The target was a bacterial histidine kinase, or possibly a single domain of one, with the sequence: MKMSKAAKFDEFLSSNNINCFSKEEIDNEMHSIVYRAHMEVSSQNLPTMIVLDDSIYTMIQVRVAAGVVNAGNREGVLMHINELNKKYKVFKYYEGDNGDICLDSCITTTDEGFEAPVIHTVIDVILKHLVEEYPVLMRKVWGN

The starting design was a 73-residue minibinder with the sequence: SIIARNKDEAYLLIFEIYQMAKKYGPLEPIARALEKARKKVNASESPAELRALIRDLKEFFRRYKESVRRRLQ

This is the structural model for those sequences.
């Protein structure tokens, strides 16, 4: 039986009693399904999304810090996150809309090749990274 | 160092207050107050001064949280 990425992920969540995600189906061309949760880092609950769709891409997106980038700190923040992007393979940081600091991870698979436990592992990698990185990132944001 | 650790604590506290102000308001006056605090933290090389700034930020946050609580009941 051929299972979609979303069906595989739903089964994984159910089988492991993971109930922290809310699920939203988007009426668009790619039939996107968005799973939303939060990641706790340094007393902040960071909005976290997993986007599954008809493409070969699975996106994990974290809003690392909302609305903190401005003219005074942009150069230092962008230089720092560029260095982080050079160092780590599994995710990239960028400045999003309205001065957000965002982090994405893209996993490329067919539906047949999709492995839900890999998504969970990548989220754990991101969480552990952010716990260590958050004070340094805040120095770049506020210490200019 | 002690100075670096104190500055890190102050920055996280500034960030916490800022995020709450974005959610509950009023953002503009709080952001202005936080910018003044940020500048003082950045300029300081005194552990005693930094601890006093941290104490002031914590007291501000306590009063602000209480103000929001009263507004929302």
């Amino acid at each position: 039986m051929k299972m979609s990425k979303a069906a595989k992920f739903d089964e994984f969540l159910s089988s492991n009693n993971i109930n922290c995600f809310s699920k939203e189906e988007i009426d668009n061309e790619m039939h996107s399904i968005v799973y939303r949760a939060h990641m706790e880092v340094s007393s902040q609950n960071l909005p976290t999304m997993i986007v599954l769709d008809d493409s070969i891409y699975t996106m994990i997106q974290v809003r690392v810090a909302a609305g903190v980038v401005n003219a005074g700190n942009r150069e230092g923040v962008l230089m720092h996150i560029n260095e982080l992007n050079k160092k780590y393979k599994v995710f990239k940081y960028y400045e999003g809309d309205n001065g957000d600091i965002c982090l994405d991870s893209c996993i490329t698979t067919t539906d047949e090749g999709f492995e839900a436990p890999v998504i969970h592992t990548v989220i754990d990698v991101i969480l552990k990274h952010l716990v260590e990185e958050y004070p340094v990132l805040m120095r770049k944001v506020w210490g200019n | 160092s002690i100075i670096a650790r104190n500055k890190d604590e102050a920055y996280l506290l500034i960030f916490e207050i800022y995020q709450m102000a974005k959610k509950y308001g009023p953002l503009e006056p709080i952001a202005r107050a936080l910018e003044k605090a940020r500048k003082k933290v950045n300029a300081s090389e005194s552990p005693a001064e930094l601890r006093a700034l941290i104490r002031d930020l914590k007291e501000f946050f306590r009063r602000y949280k209480e103000s929001v609580r009263r507004r929302l009941q």

The site comprised a target helix bearing Tyr134, Met138, Arg139 and Trp142, the chain end at Gly143 and Asn144, and an adjoining surface formed by strand residues Gln44 and Ala65 and the loop from Ala66 to Val68. The first helix of the binder lay across this site, while the second met Trp142 and the chain end. All structures and binding outcomes described here were computed, and no experimental measurement stands behind them. Each variant was made from the template, meaning the best design up to that point, which at the outset was the starting design.

The first variant carried serine in place of the binder's Arg38, which was predicted to worsen binding greatly. From the second helix, the arginine had rested against target Trp142 and hydrogen-bonded to the backbone of both Trp142 and Asn144. Serine still touched the tryptophan but made neither bond, probably for lack of reach. The binder's Asn42 also shifted its hydrogen bond from target Trp142 to Gly143, and its Gln19 lost a bond to the backbone of target Ala66.

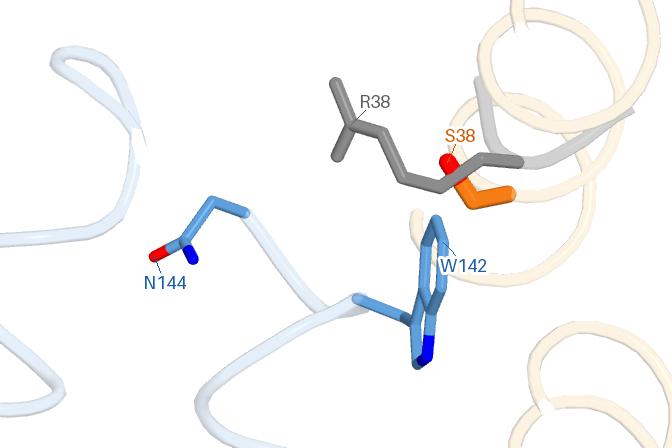
Serine in place of binder Arg38, with the old side chain in gray, the new one in orange, and target Trp142 and Asn144 in blue. Each close-up shows one of several predicted models, with close polar atoms joined by dashes; the text follows the consensus of the predictions, so the two can differ.

With glycine in place of Asp8, in the binder's first helix, the predicted affinity fell sharply. The aspartate had formed a salt bridge with target Arg139, whereas the variant could not be placed on the target with any certainty. Glycine removes the charge and also tends to destabilize helices, and either effect may have contributed.

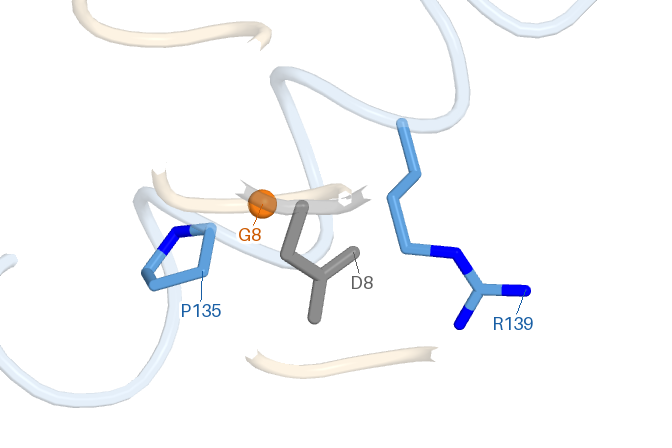
Glycine in place of binder Asp8, shown with target Pro135 and Arg139.

The binder bearing phenylalanine in place of Arg38 was expected to hold the target far less well than the template did. No reliable arrangement of the complex emerged. An aromatic ring might in principle lie against target Trp142, but it cannot donate the hydrogen bonds that arginine had made. Together with the serine result, this suggested that polar contact with the end of the target chain mattered.

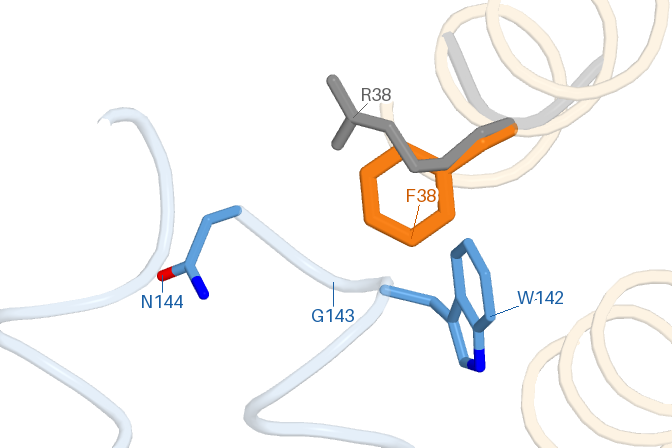
Phenylalanine in place of binder Arg38, overlaid on the template's pose beside target Trp142, Gly143 and Asn144.

Modelled binding moved downward with glutamine in place of Ile14, in the binder's first helix. Both side chains lay against target Trp142, and the binder's Leu34 now joined them, while its Lys22 lost a hydrogen bond to the backbone of target Ala66. Since contact with the tryptophan survived, its quality may have been the issue, a polar amide being a poorer partner for an indole ring than a branched hydrocarbon.

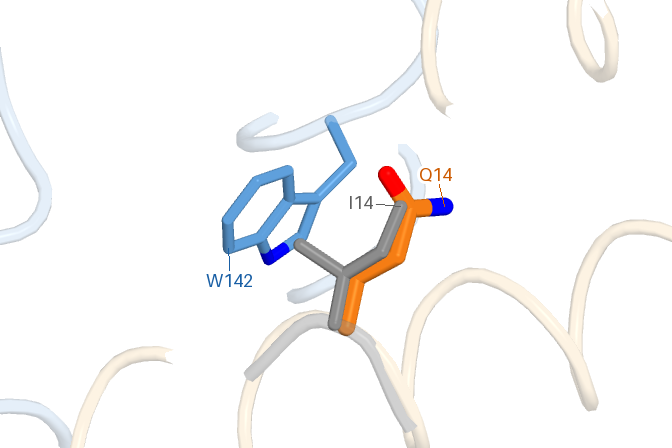
Glutamine in place of binder Ile14, next to target Trp142.

The variant with arginine in place of Ile14, set against the template, was a much weaker binder in the prediction. Where isoleucine had offered target Trp142 a compact nonpolar surface, arginine yielded no dependable binding geometry. Arginine can stack on tryptophan, but this position seemed unable to accommodate so long and charged a side chain.

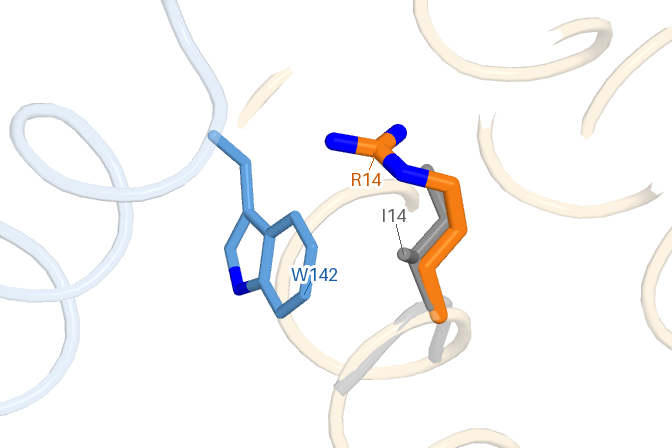
Arginine in place of binder Ile14, superimposed on the template's pose with target Trp142.

Following the introduction of glutamate in place of the binder's Lys22, the target was expected to be bound far more weakly. The lysine, late in the first helix, had leaned on target Ala66 and hydrogen-bonded to its backbone. Glutamate only grazed Ala66 and Gly67, and the bond from binder Gln19 to Ala66 disappeared as well. Backbone carbonyl oxygens attract an ammonium group and repel a carboxylate, so the charge reversal plausibly disfavored close approach to this loop.

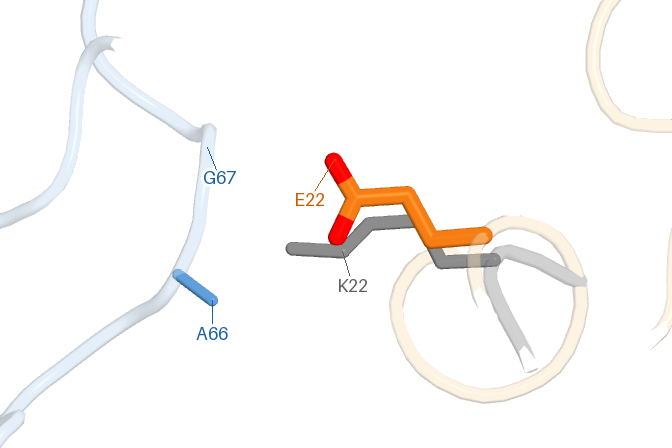
Glutamate in place of binder Lys22, with target Ala66 and Gly67.

Next came glutamine in place of the binder's Tyr11, which severely impaired predicted binding. This first-helix tyrosine had spread across target Arg139, Trp142 and Gly143, and without it the position of the binder became uncertain. A narrow, flexible amide presumably could not cover the surface that the flat ring had occupied.

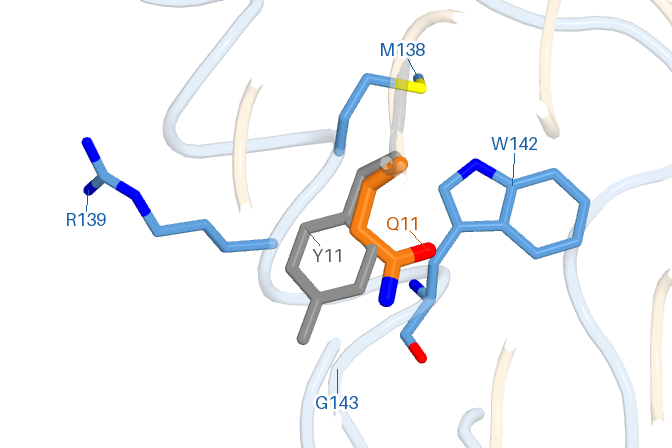
Glutamine in place of binder Tyr11, laid onto the template's pose near target Met138, Arg139, Trp142 and Gly143.

With glutamate in place of the binder's Asp8, the computed affinity dropped. The salt bridge to target Arg139 persisted, and the longer side chain added contact with Pro135 and Arg139, but binder Gln19 lost its hydrogen bond to target Ala66. The local contacts did not explain the decline, although the extra methylene may have nudged the helix. The penalty was milder than for glycine, consistent with a benefit from keeping the charge.

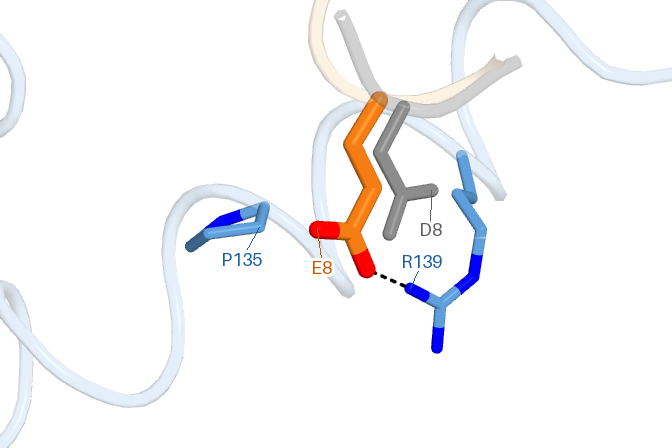
Glutamate in place of binder Asp8, beside target Pro135 and Arg139.

The binder carrying valine in place of Ile14 was predicted to adhere less well than the template. Valine still met target Trp142, and no other contact changed. Because it is isoleucine shortened by one carbon, the likeliest reading was that it filled the space beside the indole less completely.

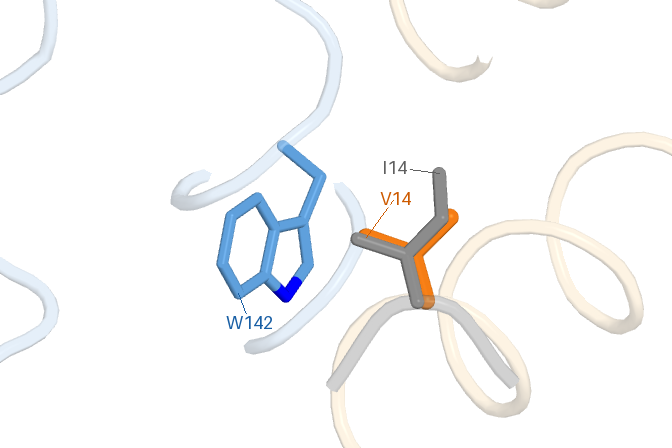
Valine in place of binder Ile14, shown with target Trp142.

In the calculations, binding moved steeply downward with glutamate in place of the binder's Asn42. From the second helix, the asparagine had hydrogen-bonded to the backbone of target Trp142 and sat against Gly143, whereas the variant had no well-defined bound state. Glutamate lacks the amide's hydrogen-bond donor and would bring negative charge toward the carbonyls at the end of the target helix, which could account for the loss.

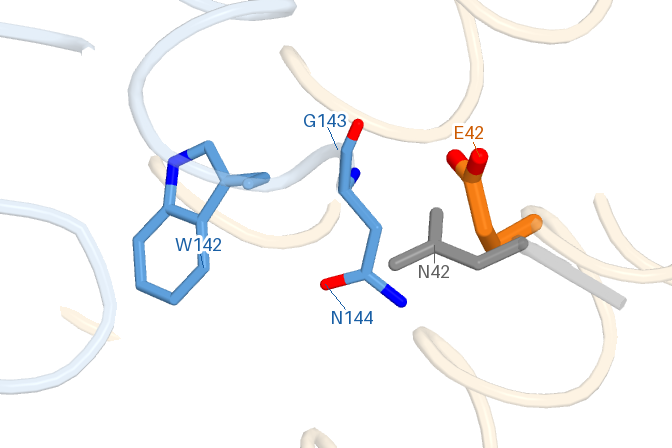
Glutamate in place of binder Asn42, with target Trp142, Gly143 and Asn144.

The variant with lysine in place of Tyr11 was computed to be a far weaker binder than the template. As with glutamine, no trustworthy complex was obtained. Loss of the ring that had covered target Arg139, Trp142 and Gly143 was the common factor, and a positive charge near Arg139 may have added repulsion.

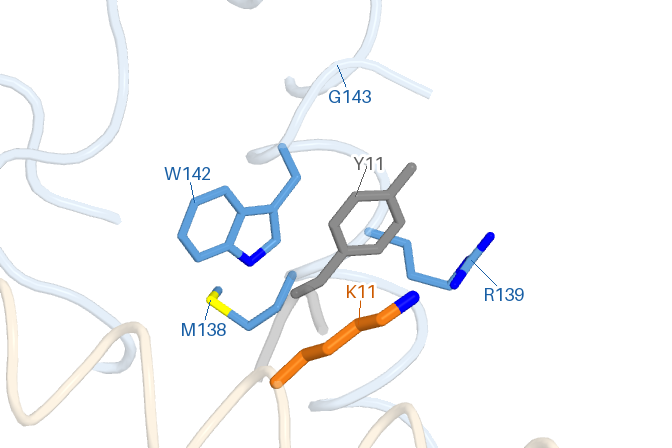
Lysine in place of binder Tyr11, near target Met138, Arg139, Trp142 and Gly143.

Once phenylalanine stood in place of the binder's Asp8, the target was predicted to be held much more poorly. The mutation exchanged the salt-bridge partner of target Arg139 for a bulky, uncharged ring, and the binder could not be positioned reliably. The substitutions at this site together pointed to a preference for a short acidic side chain. The starting design remained the template.

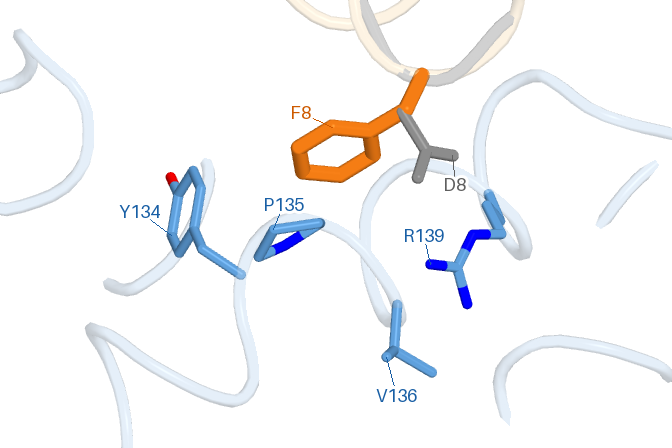
Phenylalanine in place of binder Asp8, overlaid on the template's pose with target Tyr134, Pro135, Val136 and Arg139.

The next variant had tyrosine in place of the binder's Phe15, which improved predicted binding. From the middle of the first helix, phenylalanine had contacted target Gln44, Ala65, Val68, Tyr134, Met138 and Trp142. Tyrosine kept all of these except Tyr134 and added a hydrogen bond to the backbone of Ala66, while binder Leu12 moved from target Met138 to Ser42. The gain may have come from the new bond, from the altered seating of the helix, or from both. This variant became the template.

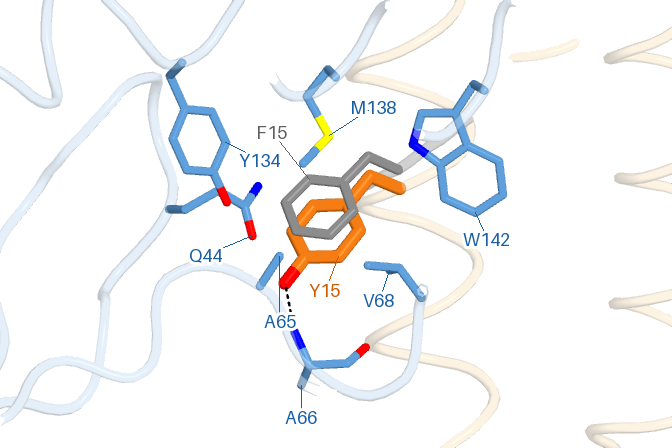
Tyrosine in place of binder Phe15, among target Gln44, Ala65, Ala66, Val68, Tyr134, Met138 and Trp142.

With methionine in place of Ile14 on this new template, the predicted affinity stayed about where it was. Methionine preserved the contact with target Trp142. Elsewhere, the backbone of binder Tyr11 gained a hydrogen bond to Trp142, binder Tyr15 reached target Tyr134, and binder Leu12 returned from target Ser42 to Met138. A sufficiently large nonpolar side chain thus appeared to satisfy position 14, but the mutation offered no clear advantage and was not retained.

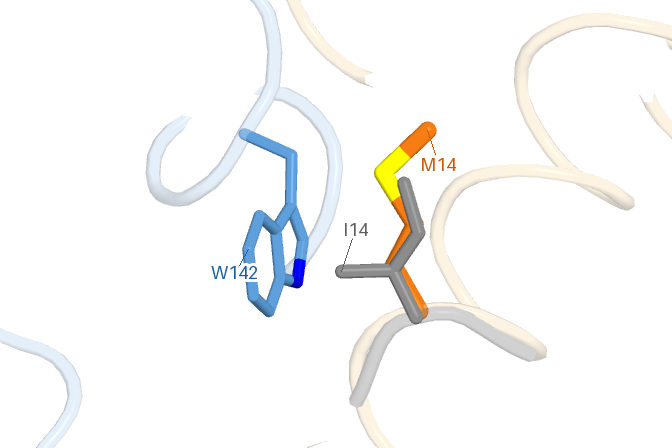
Methionine in place of binder Ile14, beside target Trp142.

The binder bearing aspartate in place of Ser46 was expected to hold the target about as well as the template did. This loop position made no lasting contact with the target as either residue, which probably explained its indifference to the added charge. Binder Tyr18 picked up contact with target Val68, and the template was left unchanged.

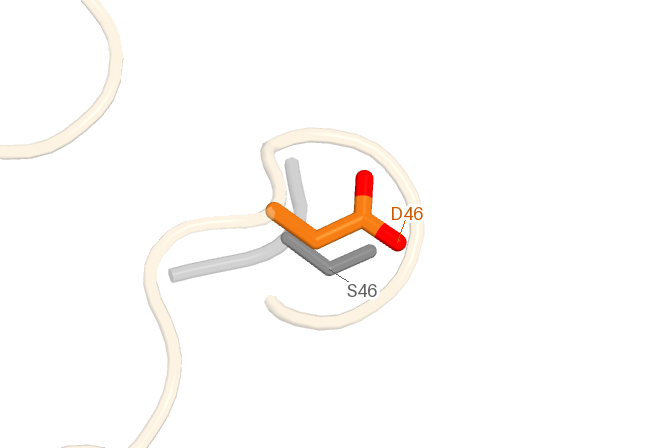
Aspartate in place of binder Ser46, with no target residue near enough to be drawn.

Phenylalanine in place of the binder's Arg38, now tested alongside Tyr15, sent modelled binding far below that of the template. Once more the complex had no convincing geometry. Whatever Tyr15 contributed, it apparently could not compensate for removing the arginine that bonded to the backbone of target Trp142 and Asn144.

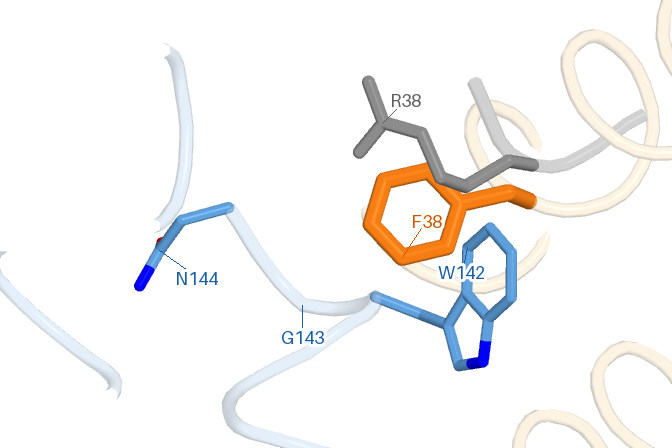
Phenylalanine in place of binder Arg38, shown with target Trp142, Gly143 and Asn144.

The variant with arginine in place of Glu16 was predicted to be roughly equivalent to the template as a binder. The first-helix glutamate had only brushed target Ser42, Ser43 and Gln44, whereas arginine settled against Gln44. These neutral, polar neighbors seemed to have little preference for either charge, and the mutation was not carried forward.

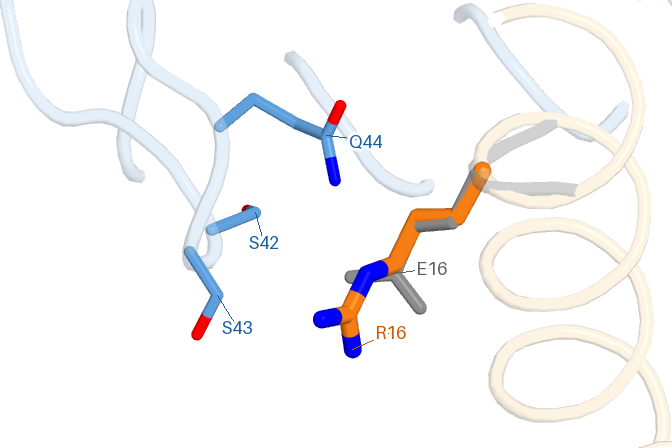
Arginine in place of binder Glu16, next to target Ser42, Ser43 and Gln44.

Following the introduction of tryptophan in place of the binder's Gln19, the target was expected to be bound about as well as before. The first-helix glutamine had hydrogen-bonded to the backbone of target Ala66, and tryptophan lay against that residue instead. Binder Lys22 also lost its bond to Ala66, but binder Leu12 exchanged target Ser42 for Pro135 and Met138, and binder Tyr15 gained target Tyr134. Added nonpolar contact may have offset the lost bonds. The template kept its glutamine.

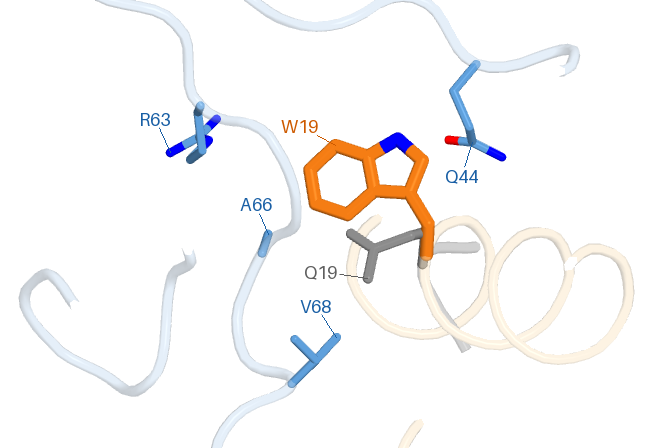
Tryptophan in place of binder Gln19, with target Gln44, Arg63, Ala66 and Val68.

Another variant had alanine in place of the binder's Tyr15, which strengthened predicted binding. Tyrosine had touched target Gln44, Ala65, Val68, Met138 and Trp142 and bonded to Ala66, whereas alanine reached only Met138. Around it, binder Leu12 left target Ser42 for Pro135 and Met138, binder Glu16 came against target Gln44, and binder Lys22 lost its hydrogen bond to Ala66. The contacts at position 15 did not explain the improvement. Possibly the small side chain let its neighbors settle more favorably, and alanine's strong helix-forming tendency may also have helped. The mutation was kept.

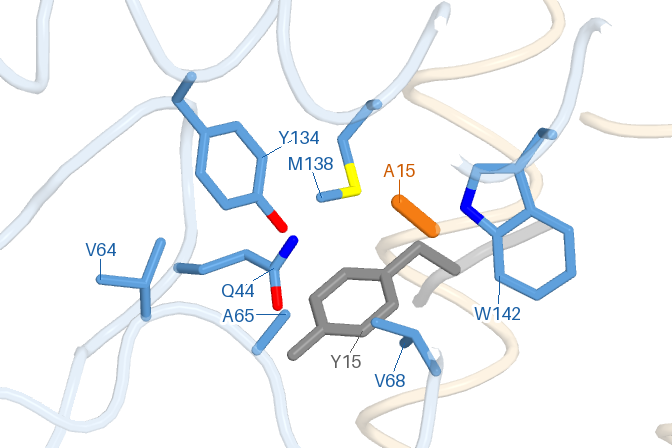
Alanine in place of binder Tyr15, among target Gln44, Val64, Ala65, Val68, Tyr134, Met138 and Trp142.

This variant was the best design overall, with the sequence: SIIARNKDEAYLLIAEIYQMAKKYGPLEPIARALEKARKKVNASESPAELRALIRDLKEFFRRYKESVRRRLQ

It differed from the starting design only by alanine in place of Phe15, reached by way of tyrosine, yet it was predicted to bind far better, and its interface was modelled with confidence.

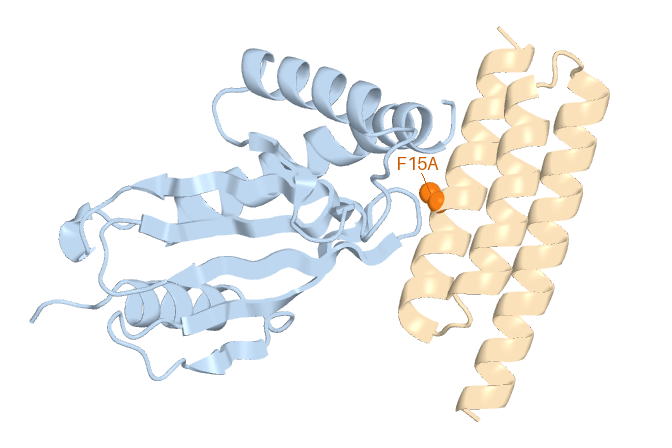
The whole final complex, with the target in pale blue, the binder in pale orange, and the alanine in place of Phe15 as orange spheres.

Taken together, the predictions favored a binder that surrounded target Trp142 and secured the polar groups on either side of it. On the binder's first helix, this meant a short acid at position 8 to pair with target Arg139, the tyrosine ring at 11 to cover Arg139, Trp142 and Gly143, and isoleucine or methionine at 14 against the indole. On the second helix, it meant the hydrogen-bond donors Arg38 and Asn42, directed at the backbone of target Trp142 and Asn144. In the best design, binder Leu12 lay against target Tyr134, Pro135 and Met138, and binder Tyr18, Gln19 and Lys22 lined the target loop beginning at Ala66, although Leu12 and Tyr18 were never varied. Binder positions 16, 19 and 46 each tolerated the one substitution tried, while position 15 did best with alanine, ahead of tyrosine and then phenylalanine, despite the wider contacts of the rings. The predictions disfavored removing or lengthening the acid at 8, replacing the ring at 11 with a flexible polar chain, placing a smaller, polar or charged residue at 14, giving up the arginine at 38, and presenting a carboxylate to the target backbone from position 22 or 42.